# Changing a minibinder against a Bacillaceae spore coat protein

Target, a spore coat protein from Bacillaceae: MNIQTPTIGEQDIVYSFLADLKRSAREYTTAVTESNCPEVRQVFEQLLQSTLKMQDQTYQLMSQQGWYNTSSPVLSAEINKQINTYTQTQTQTNQILQQNVGI

Starting binder: SLFYGDYELVLEDHSYEATLLVFRKGKQEYDVHSRKFGDEWAALVFDEEKGKLKYIEAKSKEDVIEKAVEVFEEYENQ

The predicted pose of the binder on its target:
Amino acid sequence: MNIQTPTIGEQDIVYSFLADLKRSAREYTTAVTESNCPEVRQVFEQLLQSTLKMQDQTYQLMSQQGWYNTSSPVLSAEINKQINTYTQTQTQTNQILQQNVGI
Amino acid sequence: SLFYGDYELVLEDHSYEATLLVFRKGKQEYDVHSRKFGDEWAALVFDEEKGKLKYIEAKSKEDVIEKAVEVFEEYENQ
Repeated sequence: MNIQTPTIGEQDIVYSFLADLKRSAREYTTAVTESNCPEVRQVFEQLLQSTLKMQDQTYQLMSQQGWYNTSSPVLSAEINKQINTYTQTQTQTNQILQQNVGI
Repeated sequence: SLFYGDYELVLEDHSYEATLLVFRKGKQEYDVHSRKFGDEWAALVFDEEKGKLKYIEAKSKEDVIEKAVEVFEEYENQ
């Protein structure tokens, strides 16, 4: 089905993905700097690089669709709230390490 | 390991309301970043090597994966 015409709902969803990817990039950067094991560090470096490429392509999608980069006040507040939950990043980092290393 | 067709699920990371899945076939890796919105799901399907990204909508988490595999196959035919 042709979905090239943006809707308000789809635009907000893609903005949410962009916020998710930006948050993941910060979390993976922290995991890289906290990792002493070279193999674990490399996994997080690869995840970081993939996340940054995806974020760039998500931004390019928004630009190609002509979607405005103006966030709603609610979405902007949600992004700031996620930045403030930095302490939860360490728990998620341990979770990622167990999943990736345990393979 | 879990396989969906020829694609091996090699990573599943849950962060808040979002899920990252990484699939592998040979040297190719595909990322699927999904999230639930109300009663529906949406995802970004990314081919890191080719730099291609596609937005999809789905009715369930399982439907996300089924549709993502279709996208992987499209990427391989392009």

All structures and binding effects here are computed estimates that would need confirming by experiment.

## Step 1: Ala42→Glu/Leu44→Val/Phe46→Tyr

Problem: Say what the binder changes Ala42→Glu/Leu44→Val/Phe46→Tyr do to the interaction.

Solution: They greatly loosen the predicted interaction, so the starting binder remains the current lead. The original residues together cover target Phe17, Lys53, Met54, Gln57 and Thr58; the variant cannot be placed reliably. Adding charge and removing hydrophobic bulk near Phe17 may both hurt.

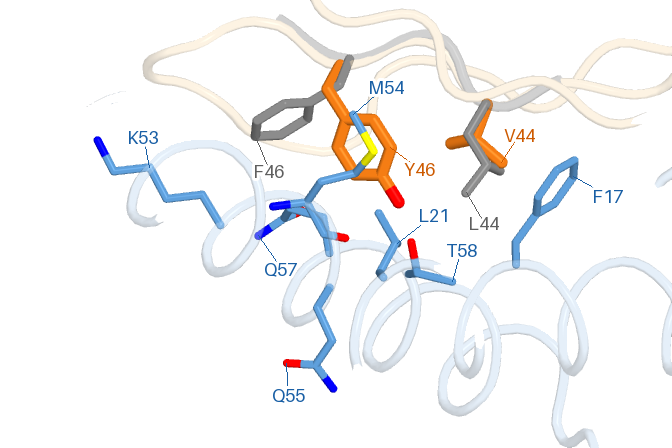
Phe46→Tyr/Leu44→Val overlaid on the earlier pose, with old side chains gray, new ones orange, and target residues including Phe17 and Met54 blue. In every panel, a dashed line is a polar contact in that particular model; the discussion ignores those that don't recur across predictions.

## Step 2: Asp13→Val/Ala18→His/Ala42→Met

Problem: What's the verdict on Asp13→Val/Ala18→His/Ala42→Met?

Solution: Unfavourable, with weaker predicted binding. In the current lead, Asp13 hydrogen-bonds to target Tyr28, while the alanines meet target Asp20 and Phe17. Larger side chains may crowd the alanine sites, though the variant's pose is uncertain.

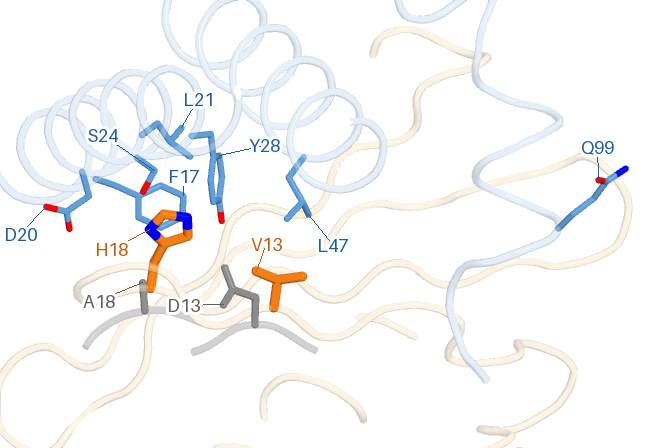
Asp13→Val/Ala18→His near target Asp20 and Tyr28.

## Step 3: Leu11→Lys/Ala43→Ile

Problem: With Leu11→Lys/Ala43→Ile, does the binder become less sticky toward the target?

Solution: Yes, far less sticky in the prediction, with no dependable pose. Binder Leu11 rests against target Leu47, whereas Ala43 only grazes target Phe17. Charged lysine plausibly suits Leu47 poorly, but its effect is not isolated.

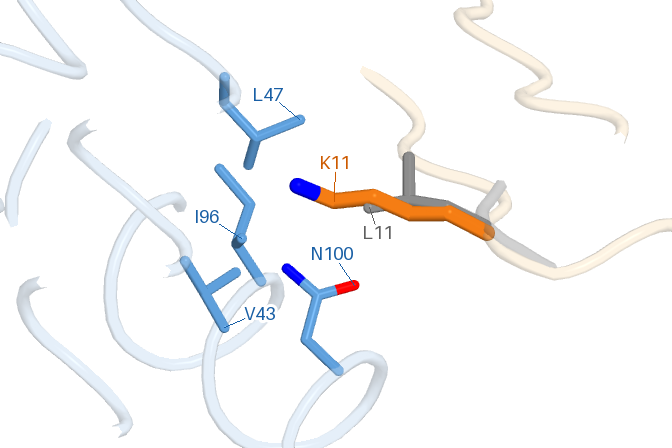
Leu11→Lys overlaid on the earlier pose, near target Val43 and Leu47.

## Step 4: Glu48→Val

Problem: Does Glu48→Val do anything to binding at all?

Solution: Yes, it greatly strengthens predicted binding, and this variant becomes the current lead. The loop glutamate touches target Ser50 and forms a salt bridge with Lys53. Valine instead lies against target Lys53 and Met54, its backbone hydrogen-bonding to Gln57, while binder Glu49 takes over the bridge. Gaining nonpolar contact while keeping a charge pair apparently outweighs some lost packing at binder His33 and Phe46.

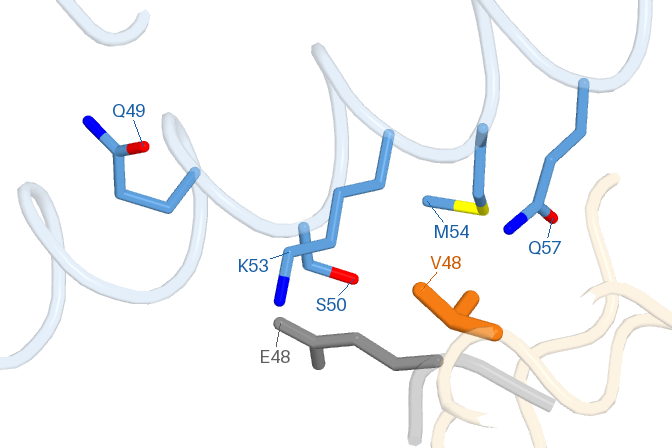
Glu48→Val beside target Lys53, Met54 and Gln57.

## Step 5: Leu11→Glu/Lys54→Gln

Problem: Say what Leu11→Glu/Lys54→Gln does to the interaction.

Solution: It loosens the modelled interaction sharply, leaving no trustworthy pose. Binder Leu11 contacts target Leu47, and binder Lys54 contacts target Asn2. Both charges at position 11 accompany large losses, suggesting a hydrophobic preference, although neither is tested alone.

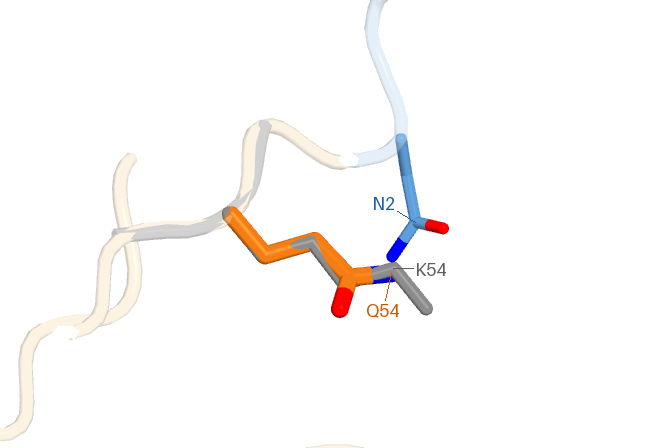
Lys54→Gln overlaid on the earlier pose, beside target Asn2.

## Step 6: Ala42→Val/Leu44→Ile/Lys54→Thr

Problem: What's the verdict on Ala42→Val/Leu44→Ile/Lys54→Thr?

Solution: Very unfavourable: computed binding is much weaker, and the pose is unresolved. Binder Ala42 and Leu44 both meet target Phe17, and Lys54 meets target Asn2. Valine and isoleucine remain hydrophobic, so their branching near the backbone may be what fits poorly.

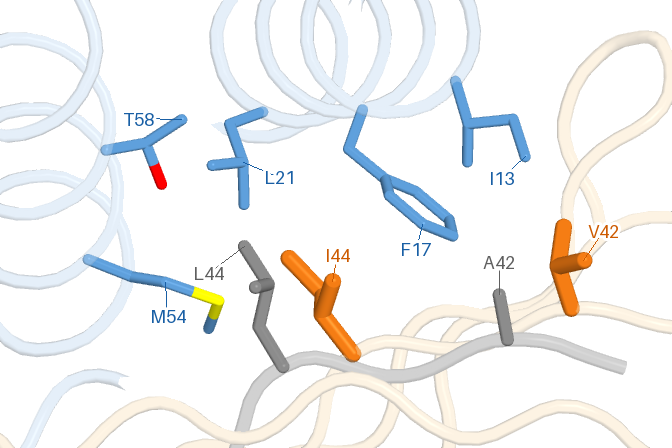
Leu44→Ile/Ala42→Val near target Phe17 and Thr58.

## Step 7: Ala43→Ile/Val48→Leu/Leu53→Tyr

Problem: Does Ala43→Ile/Val48→Leu/Leu53→Tyr make the binder less sticky?

Solution: Yes, it is predicted to be much less sticky. Binder Val48 sits against target Lys53 and Met54, while Ala43 and Leu53 only brush the target. Every replacement is larger, so crowding is possible, but there is no reliable pose to confirm it.

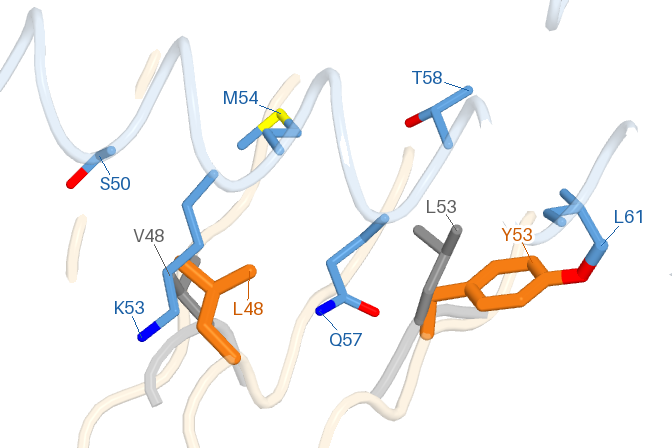
Leu53→Tyr/Val48→Leu near target Lys53, Met54, Gln57 and Leu61.

## Step 8: Leu44→Ser

Problem: Does Leu44→Ser affect binding at all?

Solution: Yes, it severely weakens predicted binding. Leucine, on the binder's fifth strand, reaches target Phe17 and Thr58; serine reaches only Phe17. This single change shows that the position matters, probably because a small polar group cannot replace leucine's hydrophobic surface.

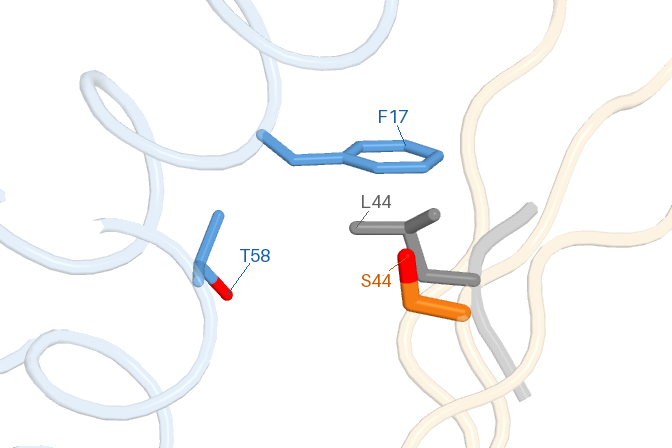
Leu44→Ser with target Phe17 and Thr58.

## Step 9: Leu11→Phe/Phe46→Thr/Glu49→Arg

Problem: Say what Leu11→Phe/Phe46→Thr/Glu49→Arg does to the interaction.

Solution: The computed interaction becomes far looser, with no credible pose. The original residues engage target Leu47, Met54 and Lys53, respectively. Arginine could turn the Lys53 salt bridge into repulsion, and threonine offers Met54 less surface, but the contributions cannot be separated.

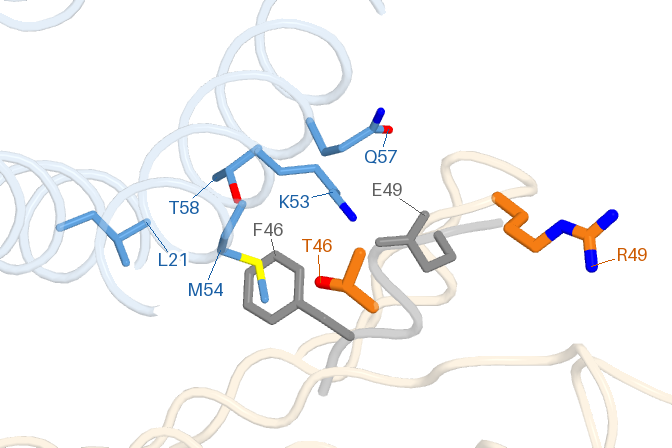
Phe46→Thr/Glu49→Arg near target Lys53 and Met54.

## Step 10: Gly51→Ala/Tyr55→Leu

Problem: What's the verdict on Gly51→Ala/Tyr55→Leu?

Solution: Favourable: predicted binding improves, and both sixth-strand changes enter the current lead. Alanine's methyl group settles against target Gln57, which glycine hardly reaches. Tyr55 contacts target Glu10, Ile13, Val14 and Phe17, whereas leucine keeps only Glu10, so the contacts do not explain any benefit from leucine.

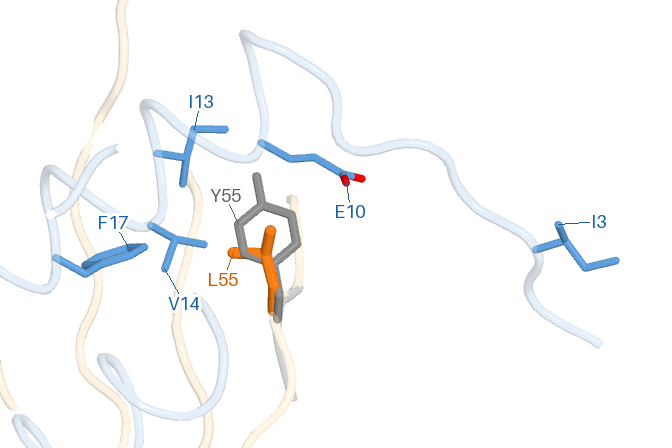
Tyr55→Leu beside target Glu10, Ile13, Val14 and Phe17.

## Step 11: Ser15→Tyr/Ala43→Val/Val48→Asp

Problem: Is the Ser15→Tyr/Ala43→Val/Val48→Asp variant less sticky toward the target?

Solution: Yes, far less sticky as modelled, and the binder shifts. Position 15 trades a hydrogen bond to target Glu27 for packing against Asp20, Leu21 and Ser24. Binder Val43 makes no lasting contact, and Asp48 loses valine's packing and backbone hydrogen bond, plausibly undoing the gain from step 4.

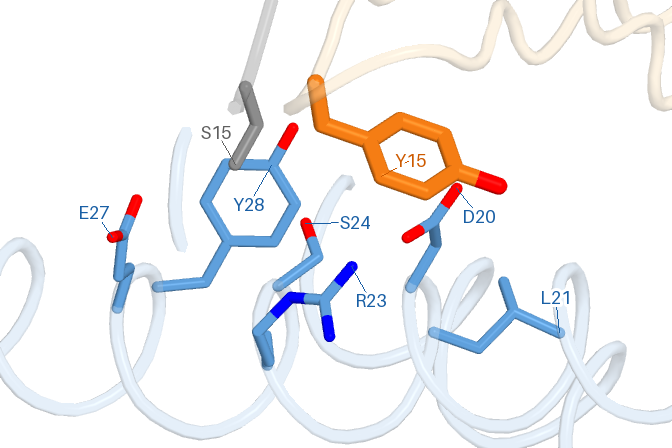
Ser15→Tyr among target Asp20, Leu21, Ser24 and Glu27.

## Step 12: Arg35→Val/Phe46→Trp/Ala51→Lys

Problem: Does Arg35→Val/Phe46→Trp/Ala51→Lys do anything to binding?

Solution: Yes, expected binding falls steeply, and the pose becomes uncertain. Valine cannot maintain Arg35's salt bridge to target Asp20. Tryptophan and lysine also add bulk where the binder meets target Met54 and Gln57, so any of the three could contribute.

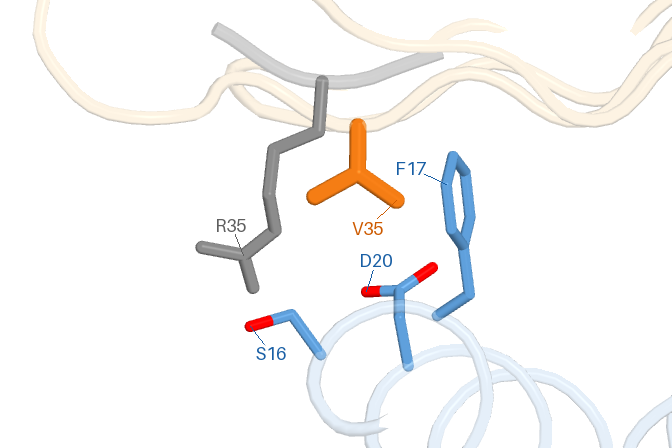
Arg35→Val beside target Ser16, Phe17 and Asp20.

## Step 13: Leu20→Arg/Phe46→Leu/Val48→Tyr

Problem: Say what Leu20→Arg/Phe46→Leu/Val48→Tyr does to the interaction.

Solution: It loosens the predicted interaction. Binder Arg20 gains a hydrogen bond to target Thr51, and Leu46 touches target Lys53 as well as Met54. Tyr48, however, loses target Met54, and its backbone bond moves from Gln57 to Lys53. The binder shifts, perhaps sacrificing more in fit than the new contacts return.

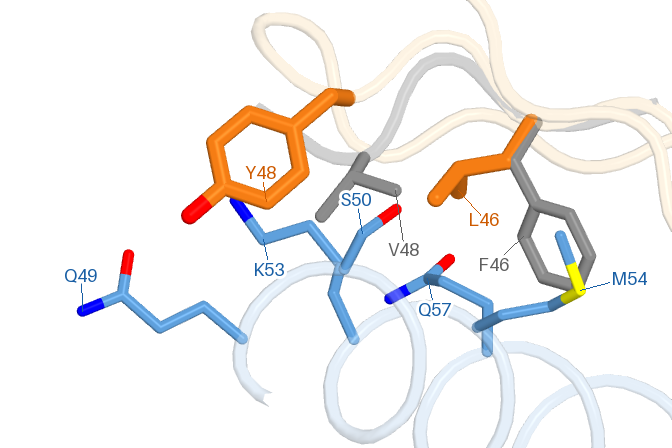
Val48→Tyr/Phe46→Leu near target Lys53 and Met54, with the old binder overlaid on the new pose.

## Step 14: Ser15→Val/Arg35→Leu

Problem: What's the verdict on Ser15→Val/Arg35→Leu?

Solution: Strongly unfavourable, with much weaker computed binding. Both replacements still lie against the target, but Ser15's hydrogen bond to target Glu27 and Arg35's salt bridge to target Asp20 disappear. These acidic groups appear to need polar partners.

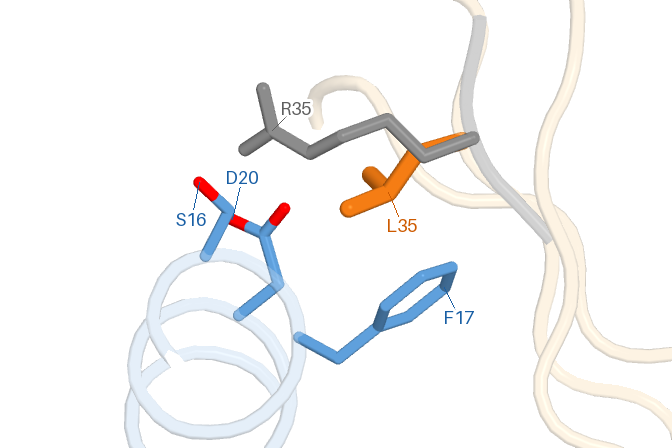
Arg35→Leu with target Ser16, Phe17 and Asp20.

## Step 15: Tyr16→Gly

Problem: With Tyr16→Gly, does the binder become less sticky?

Solution: No, it is predicted to be about equally sticky, and the current lead stands. The loop tyrosine leans on target Arg23, which glycine scarcely reaches, so that contact seems dispensable.

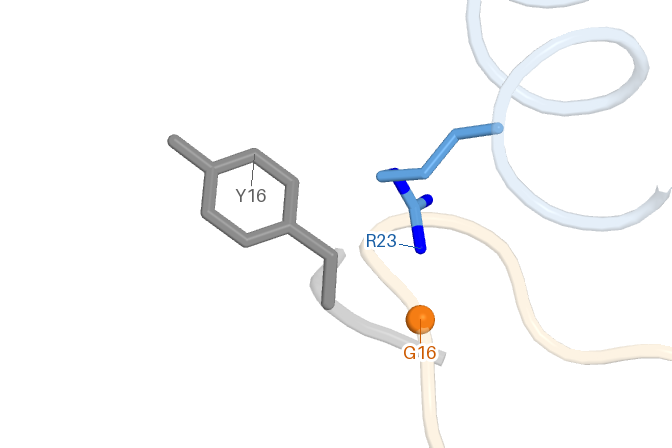
Tyr16→Gly beside target Arg23.

## Step 16: Ala51→Gly/Glu57→Arg

Problem: Does Ala51→Gly/Glu57→Arg affect binding at all?

Solution: Not really; the prediction is neutral, and the variant is set aside. Arginine removes a like-charge pairing with target Glu10, while glycine gives up packing against target Gln57. Elsewhere, binder Asp31 and His33 gain hydrogen bonds and Val48 loses packing. These effects may cancel.

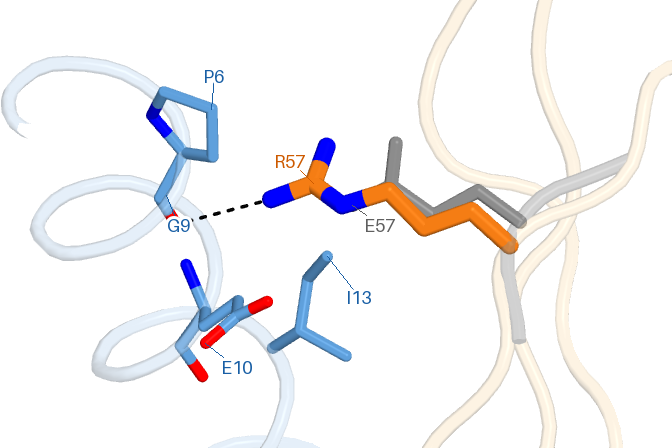
Glu57→Arg near target Gly9, Glu10 and Ile13.

## Step 17: Leu20→Trp/Glu57→Ser

Problem: Say what Leu20→Trp/Glu57→Ser does to the interaction.

Solution: Nothing notable; the modelled interaction holds, and the current lead is kept. Tryptophan covers target Tyr28, Leu47, Ser50 and Met54, a patch leucine only skims, and serine removes the charge near target Glu10. Binder Ser15 loses its hydrogen bond to target Glu27, possibly offsetting any gain.

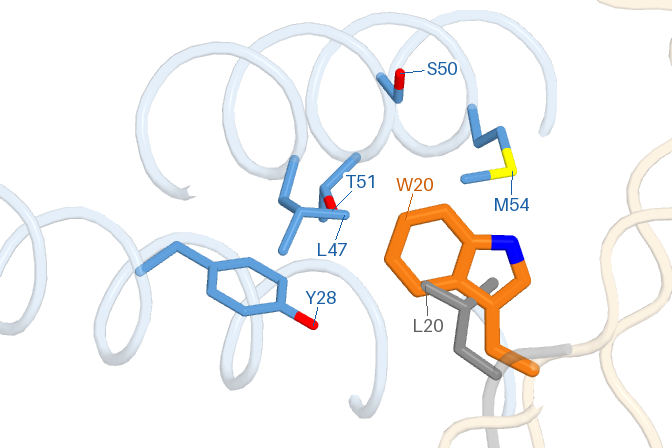
Leu20→Trp among target Tyr28, Leu47, Ser50 and Met54.

## Step 18: Asp13→Val/His33→Leu/Glu57→Arg

Problem: What's the verdict on Asp13→Val/His33→Leu/Glu57→Arg?

Solution: Favourable: predicted binding improves, and all three changes join the current lead. Val13 replaces a hydrogen bond to target Tyr28 with packing. On the fourth strand, position 33 keeps target Leu21 and exchanges Asp20 for Phe17, a natural partner for leucine. Arg57 removes the like charge near target Glu10 but makes only glancing contact. Better hydrophobic matching is a plausible explanation, though no change is isolated.

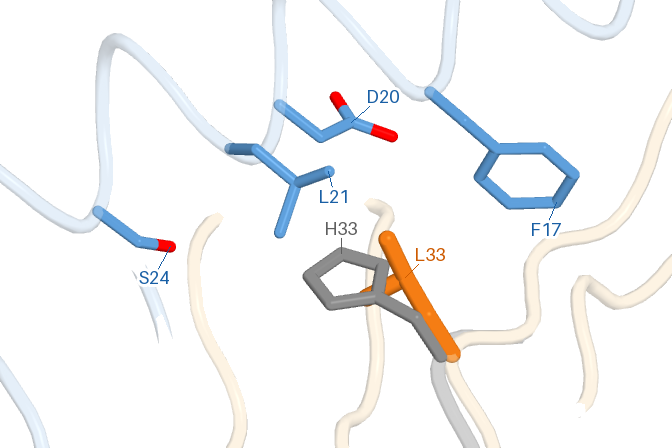
His33→Leu beside target Phe17, Asp20 and Leu21.

## The final design

The best design carries Asp13→Val/His33→Leu/Glu48→Val/Gly51→Ala/Tyr55→Leu/Glu57→Arg. It has a confidently modelled interface and is predicted to bind far better than the starting binder.

Final binder: SLFYGDYELVLEVHSYEATLLVFRKGKQEYDVLSRKFGDEWAALVFDVEKAKLKLIRAKSKEDVIEKAVEVFEEYENQ

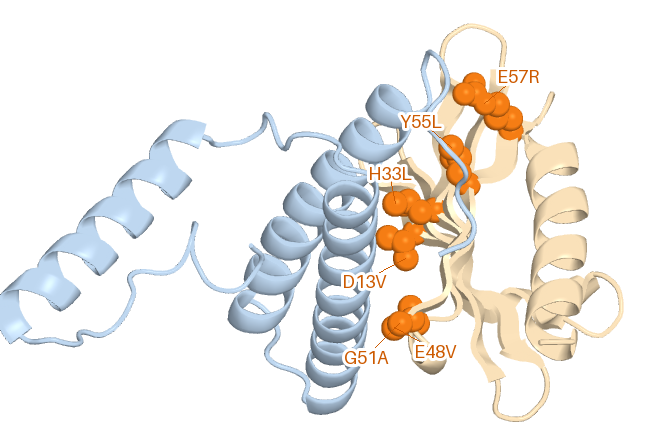
The final complex, with the target pale blue, the binder pale orange, and side chains that differ from the start as orange spheres.

## What this target wants

The predictions favour a largely hydrophobic sheet laid against the target's helices. The clearest evidence supports binder Leu44 against target Phe17, and binder Val48 against target Lys53 and Met54. Combined changes suggest keeping binder Ala18 and Ala42 small, Leu11 nonpolar beside target Leu47, and Phe46 against target Met54. The binder's nonpolar Val13, Leu33, Ala51 and Leu55 are favoured in combination.

Charged target residues appear to want polar partners: binder Arg35 for Asp20, binder Ser15 for Glu27, and binder Glu49 for Lys53. The predictions discourage removing those partners or putting serine at binder position 44 and, less certainly, placing charge at 11 or extra bulk at 42 or 48. More contact alone does not ensure stronger predicted binding.